Side-chain replacements in a nanobody against a restriction endonuclease S subunit

A surface that mixes oily side chains with charged ones asks a binder to cover the former while leaving the latter access to water or a polar partner. This site on restriction endonuclease subunit S from Fructilactobacillus posed that problem, with leucines and a phenylalanine lying among lysines, an arginine and a glutamate. All structures and binding effects described here were computed, and none was measured.

Target sequence, possibly one domain of the protein: MELNEEKTDLFPEIRFHDFSENWQRQKLNDVTINLDKLRVPITKNRRRAGDTPYYGANGIQDYVTGFTHKGKLILIAEDGASDLNDYPIQLVTGKIWVNNHAHILAPKEQIAHHSFIGNSLKNVDIKSYLTGAGRAKLNKGALEKIALTMPSFSEQEKIGTLFEKINQVITVKKRKLELLHPFKVLPHQWLSRTLIDCN

Starting nanobody: QVQLVESGGGLVQAGDSLRLSCAASGRTFSIFVMGWFRQAPGKERERVASIWSDDGDTDYADSVKGRFTISRDNAKRTLYLQMNTLKPEDTAVYYCAAFTRTGSAYWGQGTQVTVSS

A model of the two together, with the target as the first chain:
């Protein structure tokens, strides 16, 4: 997907009343810190059991002792994504262990808000950036070119906090429905895909 | 910019101790994690130890846990790696790295550590 919008005003349909400035297109590489160099793959038989979530392409695969990364982080599948139409993106906080099948990004302080960026990425057609025929891969070069439309940091904070609260409500209701109606599936995908259209 | 300079490498015998230093200069206030990495001939660079600036939390590769200690002296802007009970498999070029909140990774030029049996 090619973006050529040097002079286009980008406004959401619904907006907090305190904000009026145009949103700007930013490359992911300009607003995040790539921490892929800290990744450590360990085969299952070499892992020591513990409390730290061990992440691969599609999320948590195990719990181990130790960690590779700490902080507010965003994981995006590099290869081995299980569903290209619901591309694996994980928002994490705390200590984690990351293998070599997920890219790992930290938001730049005071530039990019963790929840805003993570949820914005869920609305990107990442499938269009992939290479390979059988086992699609999101190369670092393609990752760096992903563009997001972003407001000021303070506006991102309000939007991101709203998304955190919405996701918490969806998770609680999904658990209750699974306990009462174990064969139902919640449409959580609808809320995580509509970052700009906050109802 | 951050500049990193390693020192303290050398040739030692198995069982010896060695202390590596990494002097940091420039705009160091934005560093949020520092670490030691090593690269043996014909192998990929691997993480040895890391230290996080927010609380001093540390982590170690399994191969060095209990033998190596990472530490910082904030007043001297220096990162250390105390290496005890050295083994021939610890032979490598050791690199200091710093990651900043502004999104840059900085690497030193490396210091050679050779452990003879």
């Amino acid at each position: 997907m090619e973006l050529n919008e040097e002079k286009t005003d980008l406004f959401p349909e619904i907006r907090f009343h305190d904000f009026s400035e145009n949103w700007q297109r930013q490359k992911l590489n300009d607003v995040t810190i790539n921490l892929d160099k800290l990744r450590v793959p360990i085969t299952k038989n070499r892992r020591r059991a513990g409390d730290t979530p061990y992440y691969g392409a599609n999320g948590i695969q195990d719990y181990v002792t130790g960690f590779t990364h700490k902080g507010k982080l965003i994981l995006i599948a590099e290869d081995g994504a299980s569903d290209l139409n619901d591309y694996p993106i994980q928002l994490v906080t705390g200590k984690i262990w990351v293998n070599n099948h997920a890219h790992i990004l930290a938001p730049k302080e005071q530039i990019a808000h963790h929840s805003f960026i993570g949820n914005s990425l869920k609305n990107v057609d990442i499938k269009s950036y992939l290479t390979g025929a059988g086992r699609a891969k999101l190369n670092k070069g393609a990752l760096e070119k992903i563009a997001l439309t972003m407001p000021s940091f303070s506006e991102q904070e309000k939007i991101g906090t709203l998304f955190e609260k919405i996701n918490q409500v969806i998770t609680v209701k999904k658990r209750k429905l699974e306990l009462l109606h174990p064969f139902k599936v919640l449409p959580h995908q609808w809320l995580s895909r509509t970052l700009i259209d906050c109802n | 910019q951050v500049q990193l300079v390693e020192s303290g490498g050398g040739l030692v015998q198995a069982g010896d101790s060695l202390r590596l230093s990494c002097a940091a200069s420039g705009r160091t206030f934005s560093i949020f994690v520092m670490g030691w990495f090593r690269q043996a001939p014909g192998k990929e660079r691997e993480r040895v130890a890391s230290i996080w600036s927010d609380d001093g939390d540390t982590d170690y590769a399994d191969s060095v846990k209990g033998r190596f200690t990472i530490s910082r002296d904030n007043a001297k802007r220096t990162l250390y790696l105390q290496m005890n009970t050295l083994k021939p498999e610890d032979t490598a070029v050791y690199y200091c790295a710093a990651f900043t909140r502004t999104g840059s990774a900085y690497w030193g030029q490396g210091t050679q550590v050779t452990v003879s049996s």

Numbering ran sequentially along each chain, without an antibody scheme. In the starting model, the nanobody's F32, F37, R47 and F99 covered the target's L35 and L38. CDR2 lay against target F67, H69, K70 and K95, while CDR3 reached target K108 and E109. Each step made one replacement in the incumbent, the best design up to that point.

The first step, F99L in CDR3, was expected to reduce affinity sharply. The phenylalanine had rested against target L35 and L38, whereas the leucine variant could not be placed on the target with confidence. Leucine is hydrophobic too, so the loss suggested a need for the reach or flat face of an aromatic ring. The starting design remained the incumbent.

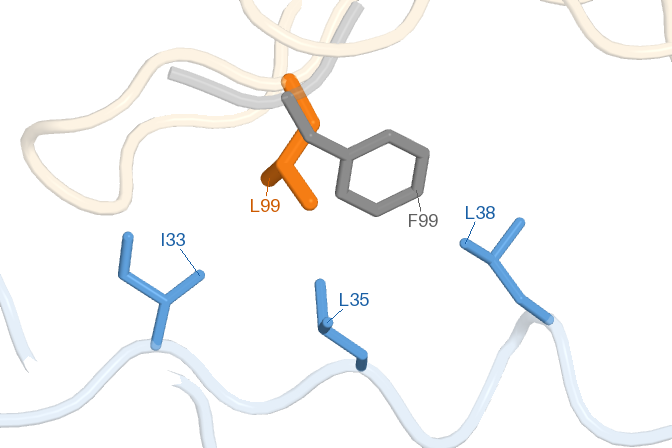
F99L beside target I33, L35 and L38, with the old side chain in gray, the new one in orange and target residues in blue. Dashes in these pictures mark polar contacts in a single prediction; the description keeps to bonds found in a majority of the models.

With T100S, also in CDR3, predicted affinity increased, and this variant became the incumbent. Threonine and serine both only grazed target I33, so the contacts did not explain the gain. Removing the branching methyl group may have let the loop settle more easily.

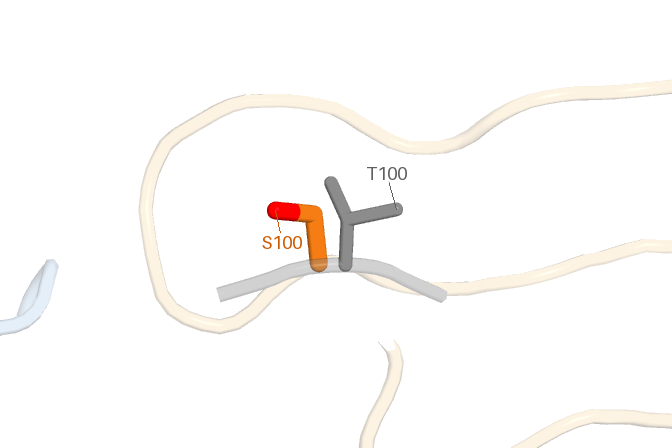
T100S, with no target residue near enough to be drawn.

Predicted affinity decreased steeply with D57P in CDR2, which was discarded. The aspartate had formed salt bridges with target K70 and K95, and the proline variant had no reliable binding geometry. Proline removes the negative charge and also constrains the backbone, and either effect could have been responsible.

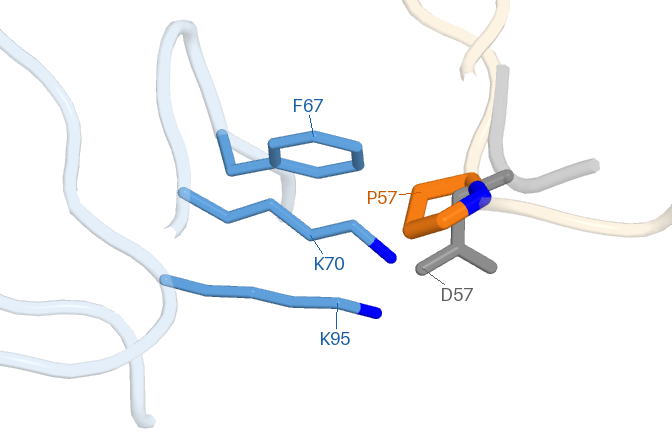
D57P laid onto the earlier design's pose, with target F67, K70 and K95.

W52Q, in the same loop, was expected to reduce affinity greatly and was dropped. The tryptophan had lain against target F67, H69 and K70, but with glutamine no dependable complex emerged. A smaller, polar amide probably could not stand in for a broad ring system covering aromatic residues and part of a lysine.

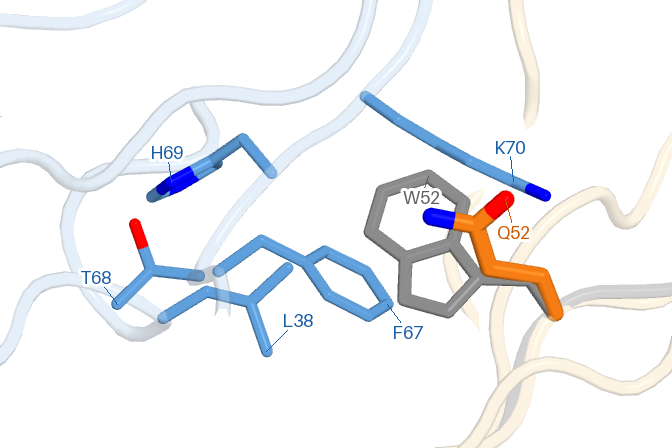
W52Q superimposed on the earlier design's pose, with target L38, F67, T68, H69 and K70.

S104G in CDR3 increased predicted affinity and joined T100S in the incumbent. The serine had made no lasting contact with the target, while the glycine lightly touched target I33. So faint a contact seemed insufficient to explain the gain, which may have come from glycine's small size or backbone freedom.

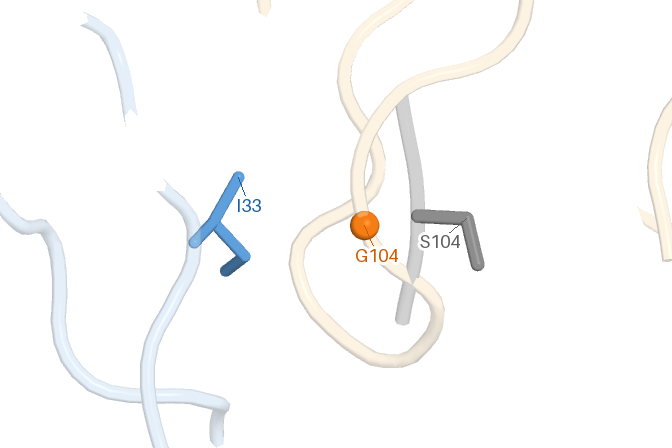
S104G near target I33.

T102V, another CDR3 replacement, left predicted affinity essentially unchanged and was not kept. In the incumbent, the threonine only brushed target K108 and E109, and valine did the same. Exchanging a hydroxyl for a methyl group apparently mattered little at this edge of the interface.

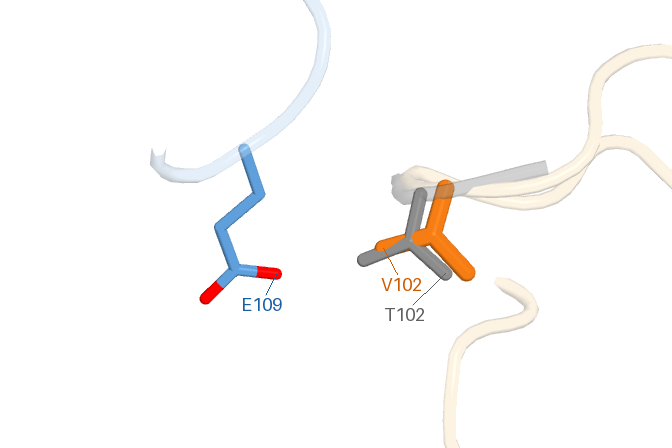
T102V beside target E109.

For T102E, predicted affinity decreased, so threonine stayed. The glutamate retained the light touch on target K108 but lost that on E109. Repulsion between the carboxylates was a plausible cause, outweighing any attraction to the lysine.

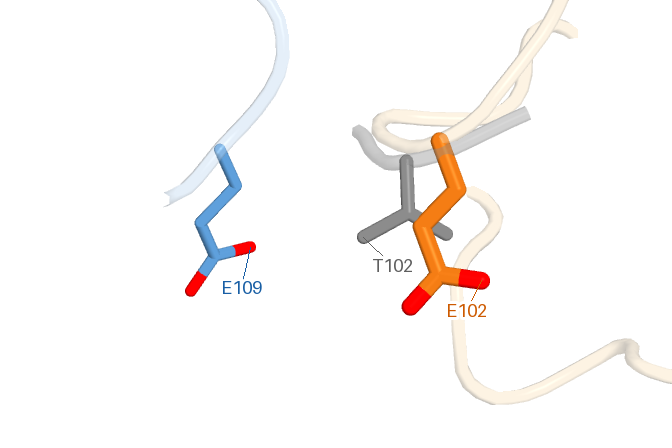
T102E beside target E109.

F99Y was expected to enhance affinity and was carried forward. In the incumbent, F99 lay against target L35 alone, while tyrosine engaged both L35 and L38. It kept the ring that leucine had lacked and added a hydroxyl, suggesting that a slightly longer aromatic side chain spanned these helix-side leucines better.

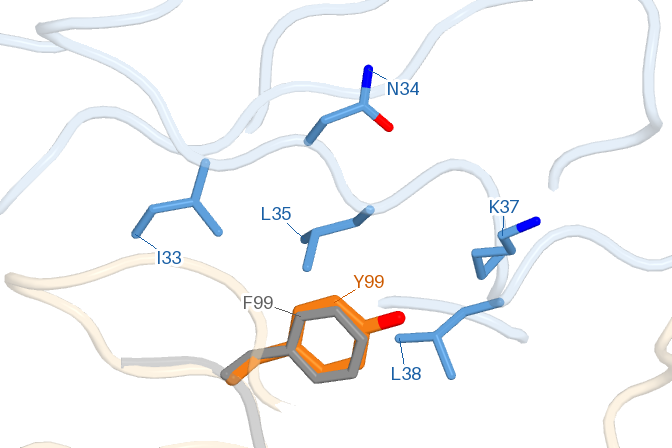
F99Y among target I33, N34, L35, K37 and L38.

A large decrease in predicted affinity followed G104L, and glycine was retained. The faint contact with target I33 disappeared, and leucine found no stable partner. Elsewhere, the nanobody's F32 gained contact with target A106 and its W52 with target L38, while its D57 stopped resting on target F67. These shifts suggested that the bulk disturbed the loop and the overall fit, consistent with glycine also outperforming serine.

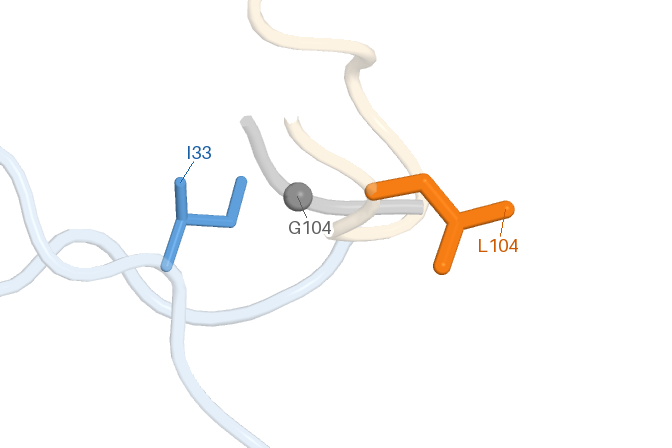
G104L near target I33.

W52R in CDR2 was expected to reduce affinity severely and was set aside. Where tryptophan had covered target F67, H69 and K70, arginine yielded no trustworthy placement of the nanobody. Like glutamine, it lacked an aromatic ring, and its positive charge may also have been unwelcome beside K70.

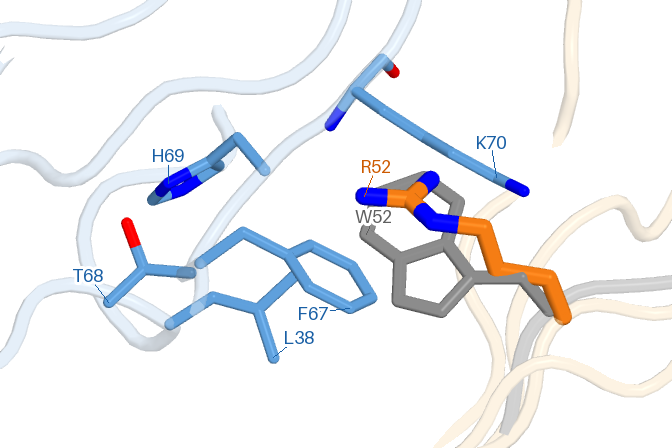
W52R laid onto the earlier design's pose, with target L38, F67, T68, H69 and K70.

Predicted affinity held about level with T102I, and the incumbent stood. Isoleucine skimmed target K108 and E109 as threonine had, and the neighboring nanobody residue R101 gained a salt bridge to E109 without evident benefit. Together with valine, this suggested that extra hydrophobic surface had little to cover here.

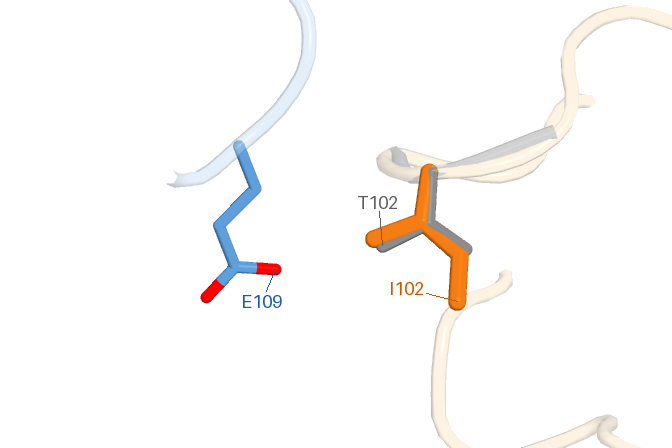
T102I beside target E109.

R101K in CDR3 was expected to have little effect on affinity and was not adopted. Both side chains lay against target E109, and both variants made a hydrogen bond to it between main chains, which needs no particular side-chain tip. New contacts from the nanobody's F32, W52 and Y99 to target A106, L38 and I33, respectively, brought no net advantage.

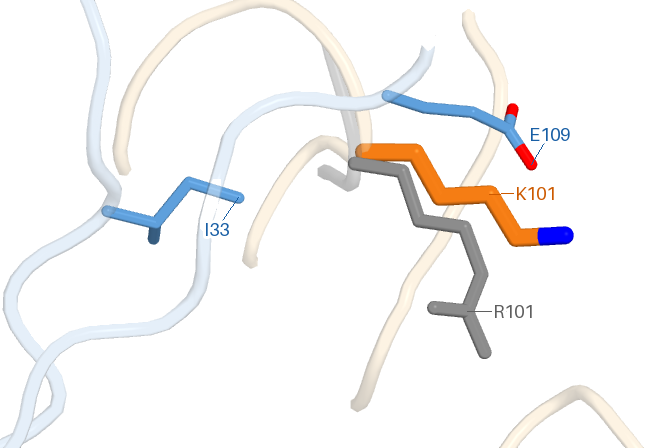
R101K with target I33 and E109.

With W52F, predicted affinity decreased, though less than with glutamine or arginine, and tryptophan stayed. Phenylalanine still lay against target F67, H69 and K70. An aromatic ring thus seemed enough to preserve the arrangement, while tryptophan's larger surface probably filled the site better.

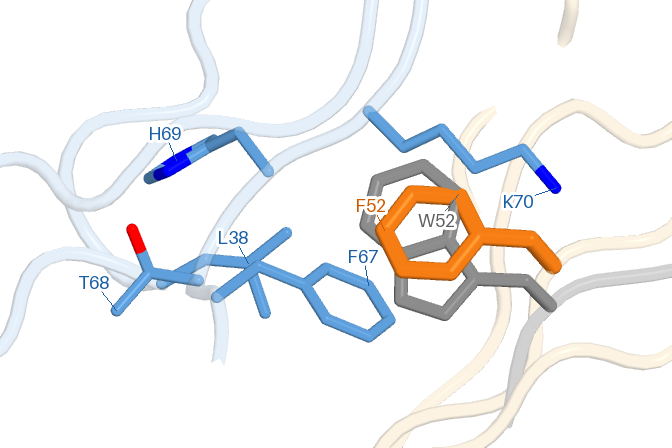
W52F with target L38, F67, T68, H69 and K70.

D54S in CDR2 made no appreciable difference to predicted affinity and was not kept. A salt bridge to target K70 gave way to a glancing contact, and the nanobody's W52 gained contact with target L38. Its D55 and D57, which also paired with K70 in the starting model, may have made this charge redundant.

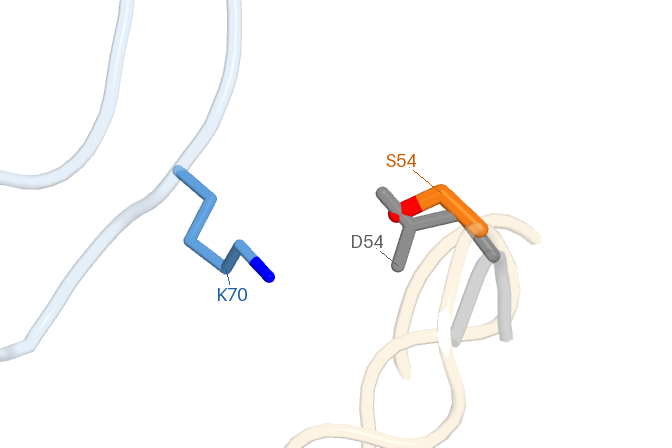
D54S beside target K70.

D59E in CDR2 was expected to enhance affinity and entered the incumbent. Aspartate had rested on target F67, and glutamate reached G66 as well. The charge was unchanged, so the added methylene probably helped by extending contact along this target loop.

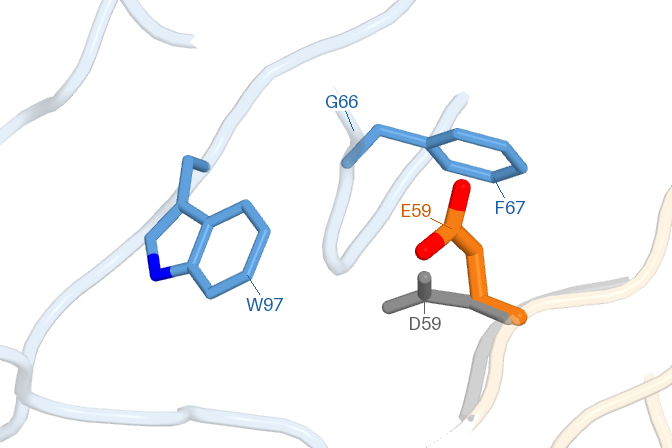
D59E with target G66, F67 and W97.

The best design overall carried F99Y, T100S, S104G and D59E. Its predicted affinity was far higher than that of the start, and its interface was modelled with confidence.

Final nanobody: QVQLVESGGGLVQAGDSLRLSCAASGRTFSIFVMGWFRQAPGKERERVASIWSDDGDTEYADSVKGRFTISRDNAKRTLYLQMNTLKPEDTAVYYCAAYSRTGGAYWGQGTQVTVSS

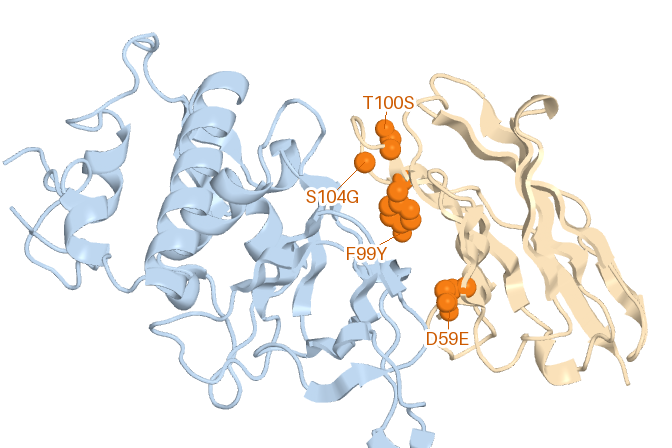
The whole final complex, with the target in pale blue, the nanobody in pale orange and side chains that differ from the start as orange spheres.

For this target, the predictions favored aromatic side chains at the main packing positions: tryptophan at nanobody position 52 against target F67, H69 and K70, and tyrosine at 99 across target L35 and L38. The nanobody's F32, F37, R47 and W107 added contacts around target L35, K37, L38 and V40, although none was varied. Acidic residues faced the target's basic ones, with D54, D55 and D57 at K70, D57 also at K95, and D62 at R48. Of these, D54 appeared dispensable. The nanobody's K65 remained near the like-charged target R48, an untested possible liability.

The predictions also favored glutamate at 59 for reach, and small residues in CDR3, serine at 100 and glycine at 104. Position 101 accepted arginine or lysine, and 102 accepted threonine, valine or isoleucine. They argued against losing the aromatic ring at 52 or 99, shrinking it at 52, and placing proline at 57, bulk at 104 or a negative charge at 102 beside target E109.